# Shaping a nanobody against CheY

The starting design is a nanobody that sits against a helix and neighbouring loops of CheY, the bacterial chemotaxis protein. Every structure here is a computer model, and every effect on binding is predicted from those models rather than measured.

CheY sequence: MPINKVLVVDDSPTELANIESIVSDAGCLVLTATNGQEALTKAKTEKPDLIFLDIVMPDQDGFSTCRELAGDTDTKNIPVVFVTSKNQKADRVWAQMQGAKGYITKPYSSNEIIDQIKSFQ

Starting nanobody: QVQLAESGGGLVQPGGSLRLSCSASGGSFVSSIMGWYRQAPGKQRELVASIGPEEYKGTNYADSVKGRFTISRDNVEKRVYLEMNNLKPEDTAVYYCNAFLDDDEYWGQGTQVTVSS

Predicted structure:
Amino acid sequence: MPINKVLVVDDSPTELANIESIVSDAGCLVLTATNGQEALTKAKTEKPDLIFLDIVMPDQDGFSTCRELAGDTDTKNIPVVFVTSKNQKADRVWAQMQGAKGYITKPYSSNEIIDQIKSFQ
Amino acid sequence: QVQLAESGGGLVQPGGSLRLSCSASGGSFVSSIMGWYRQAPGKQRELVASIGPEEYKGTNYADSVKGRFTISRDNVEKRVYLEMNNLKPEDTAVYYCNAFLDDDEYWGQGTQVTVSS
């Protein structure tokens, strides 16, 4: 399925703006969320084709958000790619066990984001 | 050196219960990913349940065991448990404790669980 609508999730305004710009320049419609609950709501109502998700967020972290997305029939088929400062091998292993389809560590290049989008086309 | 030791296996009738325990020594237990895998004769080893680092408080289960098995951890005693209820003959396998900690993966020696009438 082509990737046209992308949800980007990060509680940092600077990080959100950066990834939004890259995804928009790649030709996708971009939705934003600043926390896990907003991400869950928008995933359900807006039905994006791909989610870029930070792990470190207040209240509900990205791992928990990813598990909830995977457990809901309305959102379980949406690929989730983490984009995060968590860079330990254990973080990648746990992400995979939560159902994540990709893992990008900060700092990242524009090409890393673009390549992930292409991998789901 | 990290070492894992399983206990609690045995023979049980269908519908019965068992509690597996795995003690961990060495390494940073609180930050570990702990899990239980099983392997029946002639089959591939499969994930049964996993529990994430204490910081993230998450668990995963194989579909075949959801609602019947519960994984938990005790960070003070450095143990992980698998509570197995409503056991079925297809649960018969060697159960292995698994840990991912200090950037390495570790396995216990396994404990036999046999569900037979």

Numbering runs sequentially along each chain, not by an antibody scheme. Target residues are introduced as CheY's, and all others are the nanobody's.

Ile33 in CDR1 rests on CheY Ala90, Val93 and Trp94, while Phe100 in CDR3 covers CheY Lys89, Ala90 and Val93. In CDR2, Pro53 meets CheY Trp94, and Tyr56 lies against CheY Phe63 and hydrogen-bonds to CheY Lys86. Framework Asn60 hydrogen-bonds to the backbone of CheY Met97. Each new design is made from, and compared with, the best so far, called the incumbent.

## Gly52→Asp

Is the Gly52→Asp design a stronger binder than the starting nanobody?

Prediction: No, far weaker. Gly52 in CDR2 only grazes CheY Trp94, and with aspartate the nanobody cannot be placed reliably. A charged group may be costly to bury beside that large aromatic ring. The starting design remains the incumbent.

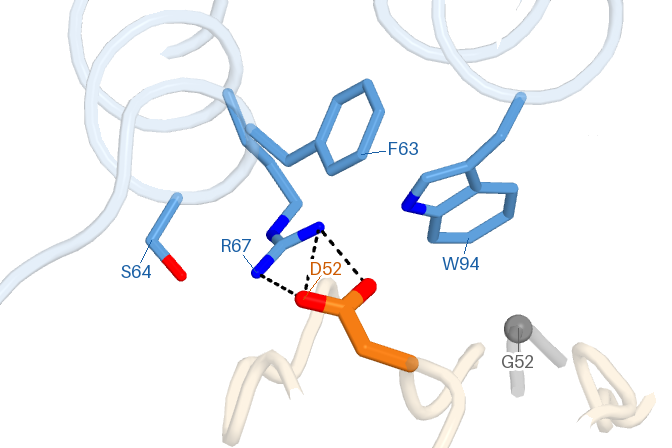
Gly52→Asp near CheY Phe63, Arg67 and Trp94, with the old residue gray, the new one orange and the target's residues blue. The close-ups each come from a single predicted structure, whose polar contacts are dashed; only those that persist from model to model count as bonds in the text.

## Gly58→Ala, Phe100→Leu and Asp103→Tyr

How do Gly58→Ala, Phe100→Leu and Asp103→Tyr affect the thermodynamic favourability of binding?

Prediction: It goes down sharply. In the incumbent, Phe100 covers CheY Lys89, Ala90 and Val93, while Gly58 and Asp103 make only glancing contact. The new design yields no dependable model of the complex, so the contacts cannot say which mutation is responsible. None is kept.

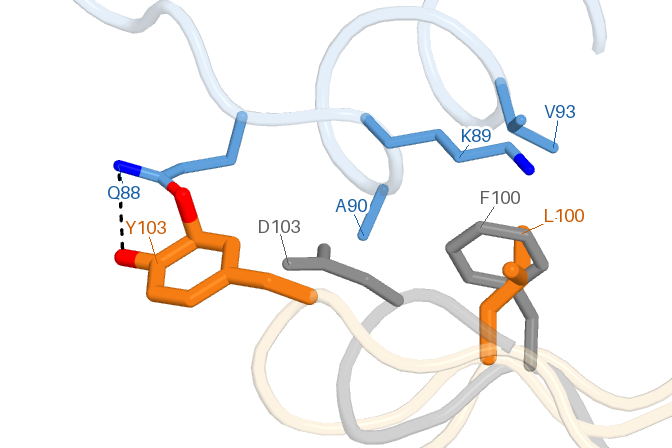
Phe100→Leu and Asp103→Tyr beside CheY Gln88, Lys89, Ala90 and Val93.

## Met34→Leu

Should I expect Met34→Leu to boost binding?

Prediction: Yes, a boost is likely. Neither side chain keeps steady contact with CheY, so the contacts do not explain the gain. This CDR1 position usually points into a nanobody's core, and leucine might adjust how the loop presents Ile33. The mutation is carried forward.

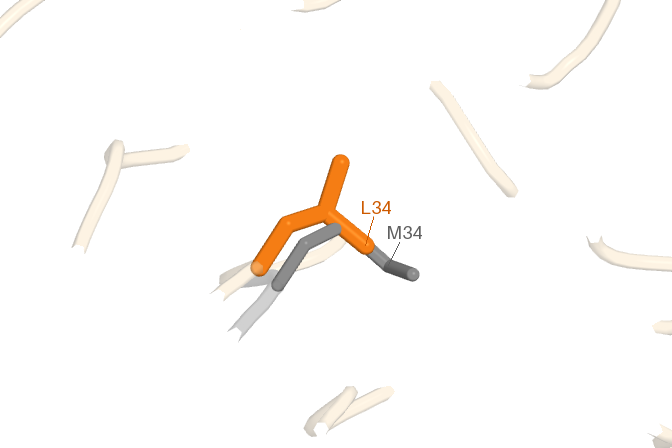
Met34→Leu, with no CheY residue near enough to be drawn.

## Ile33→Leu, Gly52→Pro, Phe100→Ile and Asp102→Gly

Is the design with Ile33→Leu, Gly52→Pro, Phe100→Ile and Asp102→Gly a stronger binder than the incumbent?

Prediction: Yes, stronger. In the incumbent, Ile33 touches CheY Val93, Trp94 and Met97, whereas Leu33 sits on CheY Ala90, Val93 and Trp94. Pro52 presses against CheY Trp94, which glycine only grazes, and Ile100 keeps phenylalanine's partners. Asp102 has no steady contact, but Gly102 forms backbone-to-backbone hydrogen bonds with CheY Lys89 and Ala90.

Elsewhere, Leu47 and Ser50 gain contact with CheY Met97, and Asn60 with CheY Trp94. In exchange, Pro53 leaves CheY Trp94, Tyr56 leaves CheY Ile55, and Asp103 loses a backbone hydrogen bond to CheY Lys89. Proline's nonpolar ring plausibly suits the tryptophan, and glycine may let CDR3 approach more closely, but no single mutation can take the credit. All four join the incumbent.

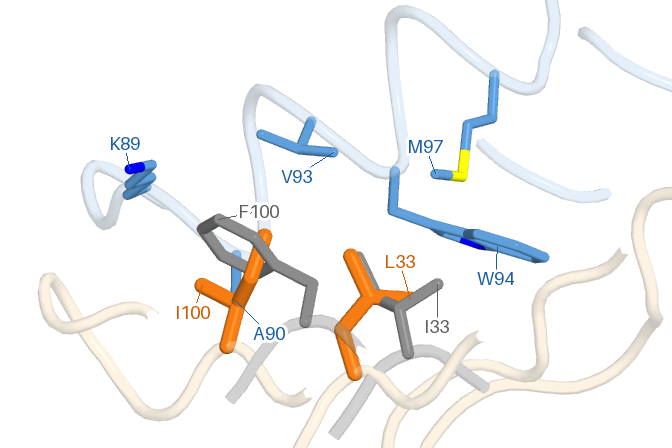
Ile33→Leu and Phe100→Ile with CheY Lys89, Ala90, Val93, Trp94 and Met97.

## Leu33→Trp

How is the favourability of binding affected by Leu33→Trp?

Prediction: It falls steeply. Trp33 still reaches CheY Ala90 and Trp94 but lacks leucine's contact with CheY Val93. The salt bridge from Glu55 to CheY Lys86 also disappears, although Thr59 gains a backbone hydrogen bond to CheY Arg67. The indole is probably too bulky for this spot on the helix and shifts the nanobody. Leu33 stays.

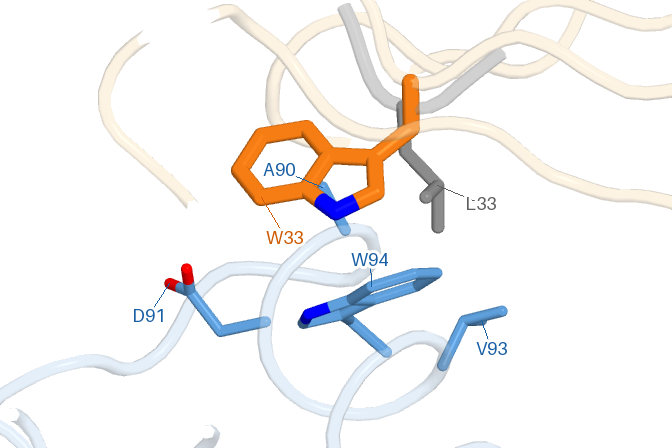
Leu33→Trp beside CheY Ala90, Asp91, Val93 and Trp94.

## Val30→Ile, Glu54→Val and Asp103→Asn

Should I expect a boost from Val30→Ile, Glu54→Val and Asp103→Asn?

Prediction: No, expect essentially no change. Positions 30 and 54 have no lasting contact with CheY before or after. Asn103, like aspartate, leans on CheY Gln88 and hydrogen-bonds to the backbone of CheY Lys89, suggesting that shape and hydrogen bonding matter more here than charge. The mutations are not kept.

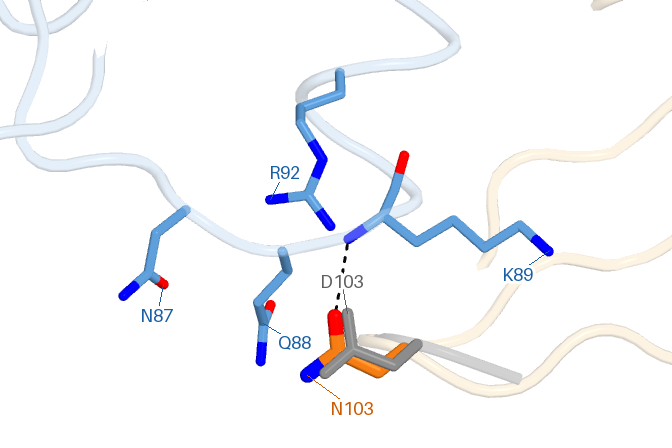
Asp103→Asn among CheY Asn87, Gln88, Lys89 and Arg92.

## Ser50→Val, Tyr56→Arg and Gly102→Pro

Do Ser50→Val, Tyr56→Arg and Gly102→Pro make a stronger binder than the incumbent?

Prediction: No, a much weaker one. Val50 keeps CheY Met97 and adds CheY Trp94, but Arg56 finds no steady partner, giving up tyrosine's hold on CheY Phe63 and Lys86. Pro102 touches CheY Gln88 in place of glycine's backbone bonds to CheY Lys89 and Ala90.

Thr59 and Asn60 gain hydrogen bonds, while Leu33 loses CheY Ala90, Asp103 loses CheY Gln88, and the Glu55 salt bridge breaks. Both the missing aromatic ring and proline's constrained backbone, which has no amide hydrogen, could contribute. The incumbent stands.

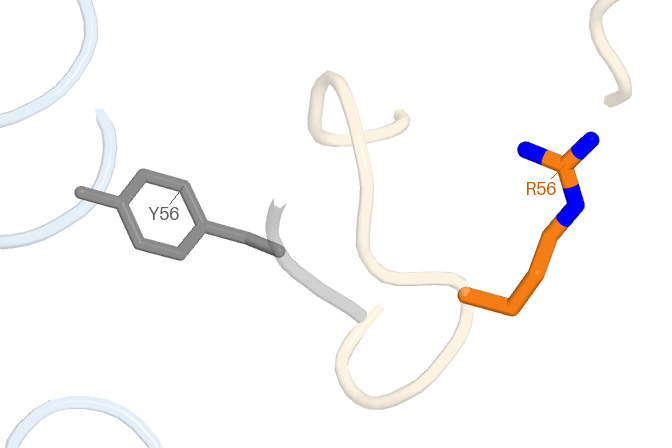
Tyr56→Arg, with the old binder laid onto the new pose and no CheY residue near enough to be drawn.

## Ser31→Asp, Tyr56→Phe and Lys57→Ser

What happens to the favourability of binding with Ser31→Asp, Tyr56→Phe and Lys57→Ser?

Prediction: It goes up. Phe56 gives up tyrosine's hydrogen bond to CheY Lys86 but nestles among CheY Ile55, Asp61, Phe63 and Lys86. Ser57 retains lysine's backbone hydrogen bond to CheY Arg67 and adds one from its side chain. Position 31 makes no steady contact either way.

Without its hydroxyl the ring may seat more fully, and serine removes a positive charge near an arginine, though these effects cannot be separated. All three mutations are carried forward.

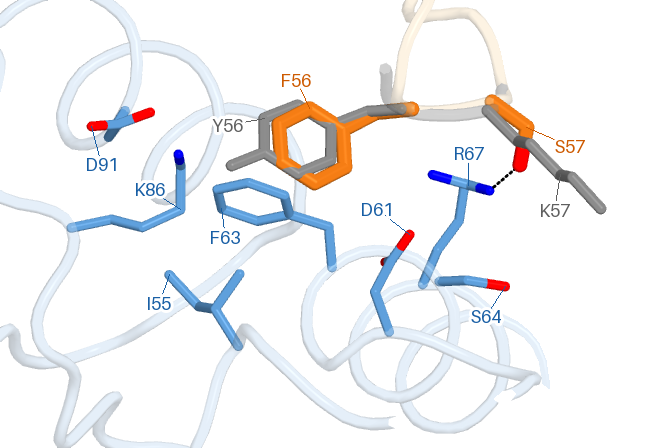
Tyr56→Phe and Lys57→Ser with CheY Ile55, Asp61, Phe63, Arg67 and Lys86.

## Phe56→Asn, Ser57→Pro, Ile100→Phe and Asp103→His

Should I expect Phe56→Asn, Ser57→Pro, Ile100→Phe and Asp103→His to boost binding?

Prediction: No, expect a large decline. The design removes the ring lying against CheY Phe63 and the hydroxyl bonded to CheY Arg67, and it enlarges two side chains that meet CheY Lys89. No reliable binding arrangement emerges, so any of these changes could be responsible. All are dropped.

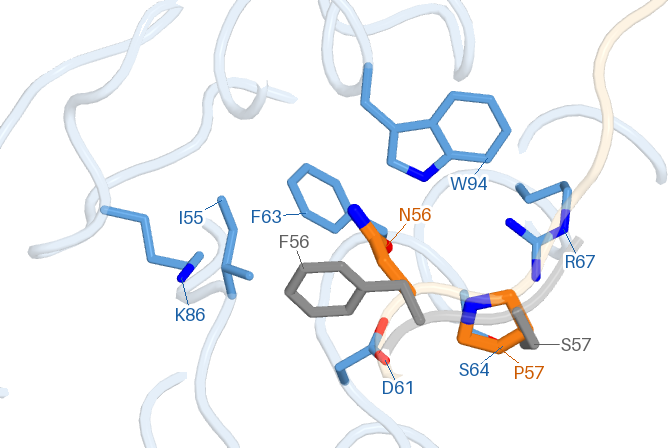
Phe56→Asn and Ser57→Pro laid onto the earlier design's pose, near CheY Ile55, Phe63, Arg67 and Lys86.

## Gly58→Gln, Gly102→Glu and Asp103→Ser

Is the design with Gly58→Gln, Gly102→Glu and Asp103→Ser a stronger binder than the incumbent?

Prediction: No, far weaker. Gln58 lies along CheY Arg67 and hydrogen-bonds to it, and the backbone bond to that arginine passes from Ser57 to Thr59. Glu102 keeps the backbone bond with CheY Lys89 but not CheY Ala90, and Ser103 only brushes CheY Gln88 and Lys89. Packing between Glu105 and CheY Lys89, and between Asn60 and CheY Met97, is also lost. The loosening of CDR3 seems to outweigh what glutamine adds, and the incumbent stays.

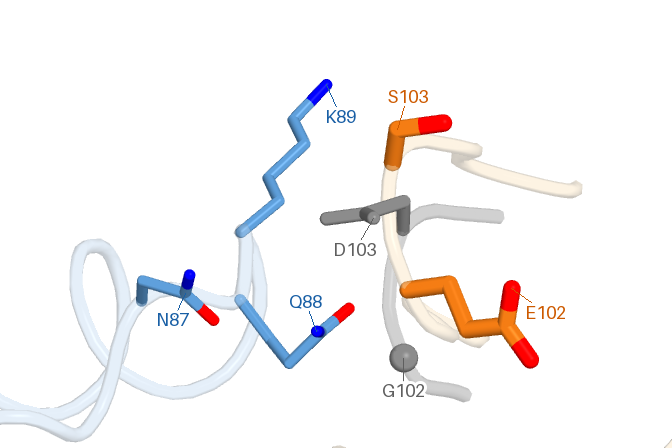
Gly102→Glu and Asp103→Ser beside CheY Asn87, Gln88 and Lys89.

## Gly102→Ala

How does Gly102→Ala affect the favourability of binding?

Prediction: It is about the same. Ala102 makes the same backbone hydrogen bonds with CheY Lys89 and Ala90. There is apparently room for a methyl group, and glycine's unusual flexibility seems unnecessary. The incumbent keeps Gly102.

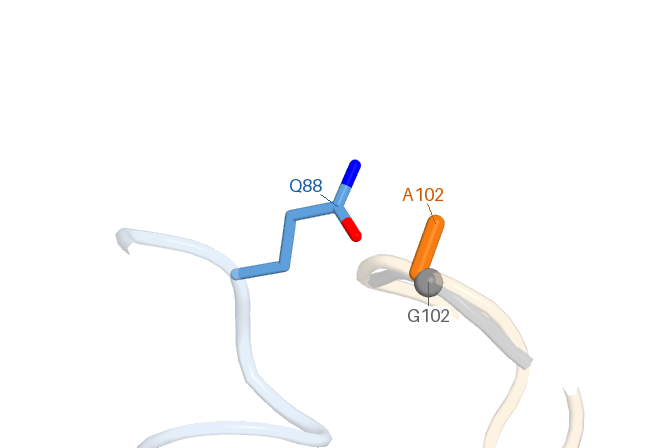
Gly102→Ala next to CheY Gln88.

## Leu33→Phe, Phe56→Leu, Gly58→Gln and Asp103→Thr

Are Leu33→Phe, Phe56→Leu, Gly58→Gln and Asp103→Thr likely to boost binding?

Prediction: No, expect a steep decline. The modelled complex is too uncertain to show new contacts. Phe33 may crowd the site on CheY Ala90, Val93 and Trp94, as tryptophan seems to, and Leu56 may fill the space by CheY Phe63 less well. The other two mutations could matter as much, and none is kept.

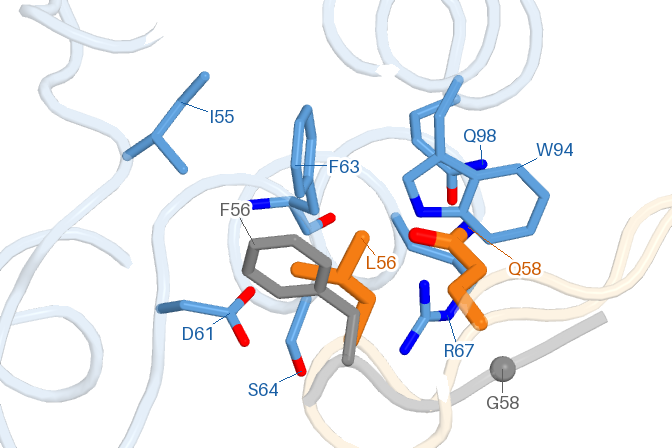
Phe56→Leu and Gly58→Gln laid onto the earlier design's pose, near CheY Ile55, Phe63, Arg67 and Trp94.

## Pro52→Trp, Phe56→Trp, Gly58→Tyr and Glu105→Arg

Do Pro52→Trp, Phe56→Trp, Gly58→Tyr and Glu105→Arg give a stronger binder than the incumbent?

Prediction: No, a far weaker one. Three larger aromatics enter CDR2, which already lies close to CheY Phe63 and Trp94, and a positive charge replaces the glutamate that forms a salt bridge with CheY Lys89. Crowding and repulsion are plausible, but there is no trustworthy pose to confirm either. The incumbent is unchanged.

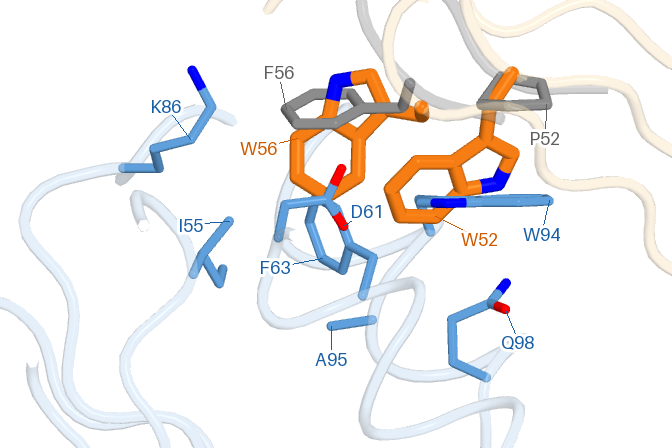
Phe56→Trp and Pro52→Trp laid onto the earlier design's pose, near CheY Ile55, Phe63, Lys86 and Trp94.

## Ser57→Gln, Gly58→Phe and Asp103→Tyr

How does the favourability of binding respond to Ser57→Gln, Gly58→Phe and Asp103→Tyr?

Prediction: It drops a long way. Gln57 loses serine's hydrogen bonds to CheY Arg67 and merely skims CheY Trp94, while Phe58 settles on CheY Ser64 and Arg67. Tyr103 still touches CheY Gln88 but bonds to CheY Asn87 instead of the CheY Lys89 backbone. Gly102 loses its bond with CheY Ala90, and Glu105 its packing against CheY Lys89. The new contacts apparently cannot replace the old polar network, so the design is set aside.

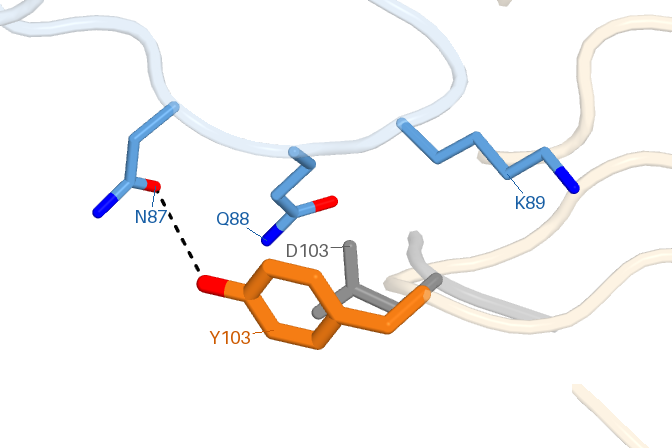
Asp103→Tyr with CheY Asn87, Gln88 and Lys89.

## Leu33→Lys, Ile100→Trp and Asp103→Asn

Should I expect Leu33→Lys, Ile100→Trp and Asp103→Asn to improve binding?

Prediction: No, expect a large decline. Leu33 and Ile100 share the nonpolar patch at CheY Ala90 and Val93, and the new design finds no convincing position on the target. Since Asn103 is tolerated in an earlier design, the charge at 33 or the bulk at 100 is the likelier cause. Nothing is carried forward.

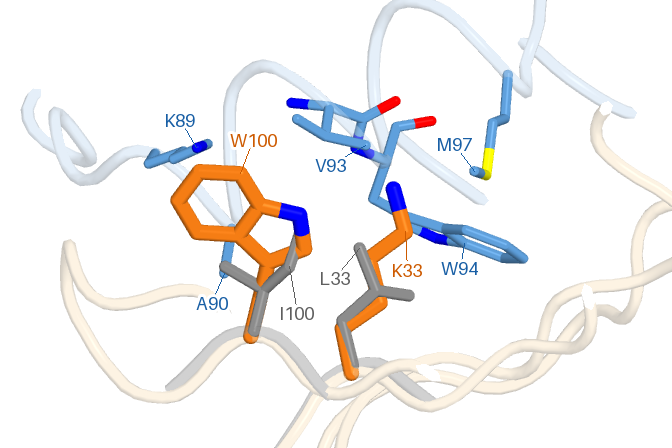
Leu33→Lys and Ile100→Trp laid onto the earlier design's pose, beside CheY Lys89, Ala90, Val93 and Trp94.

## Asp103→Gly

Is the Asp103→Gly design a stronger binder than the incumbent?

Prediction: No, much weaker. Aspartate rests on CheY Gln88 and hydrogen-bonds to the backbone of CheY Lys89, while glycine scarcely reaches either. Gly102 also loses its backbone bond with CheY Ala90, and Glu105 its packing against CheY Lys89. This lone mutation suggests that the side chain at 103 holds its stretch of CDR3 in place. Asp103 stays.

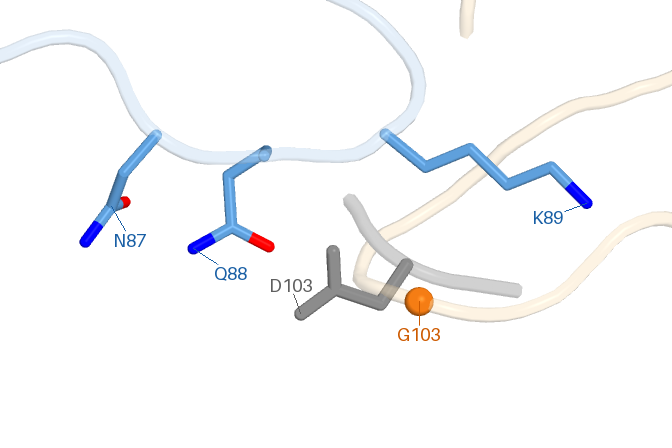
Asp103→Gly beside CheY Asn87, Gln88 and Lys89.

## The resulting design

The best design overall carries Ser31→Asp, Ile33→Leu, Met34→Leu, Gly52→Pro, Tyr56→Phe, Lys57→Ser, Phe100→Ile and Asp102→Gly. It is predicted to bind far better than the starting nanobody, and its interface is modelled with confidence.

Final nanobody: QVQLAESGGGLVQPGGSLRLSCSASGGSFVDSLLGWYRQAPGKQRELVASIPPEEFSGTNYADSVKGRFTISRDNVEKRVYLEMNNLKPEDTAVYYCNAILGDDEYWGQGTQVTVSS

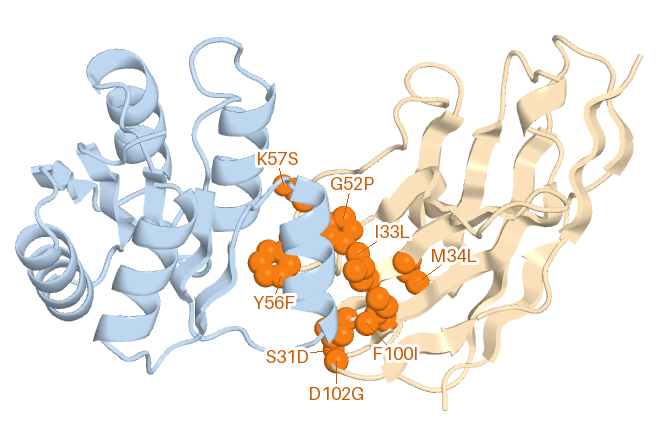
The whole final complex, with CheY pale blue, the nanobody pale orange and the side chains that differ from the start as orange spheres.

## What does CheY want from a binder?

On the helical patch of CheY Ala90, Val93 and Trp94, the predictions favour nonpolar side chains of modest size: Leu33, Ile100 and Pro52. Leu47, Ser50 and Asn60 extend this surface over CheY Met97, and Leu34 is preferred to methionine despite making no steady contact.

In CDR2, they favour Phe56 against CheY Ile55 and Phe63 together with a small, polar Ser57 at CheY Arg67. In CDR3, they favour glycine or alanine at 102, for backbone bonds with CheY Lys89 and Ala90, and aspartate or asparagine at 103. The acidic Glu55 and Glu105 form modelled salt bridges with CheY Lys86 and Lys89, respectively.

The predictions argue most directly against aspartate at 52, tryptophan at 33 and glycine at 103, each tested alone. Replacing Gly58, putting a non-aromatic residue at 56, enlarging Ile100 or reversing the charge at 105 also looks unfavourable, though that evidence comes only from combined mutations.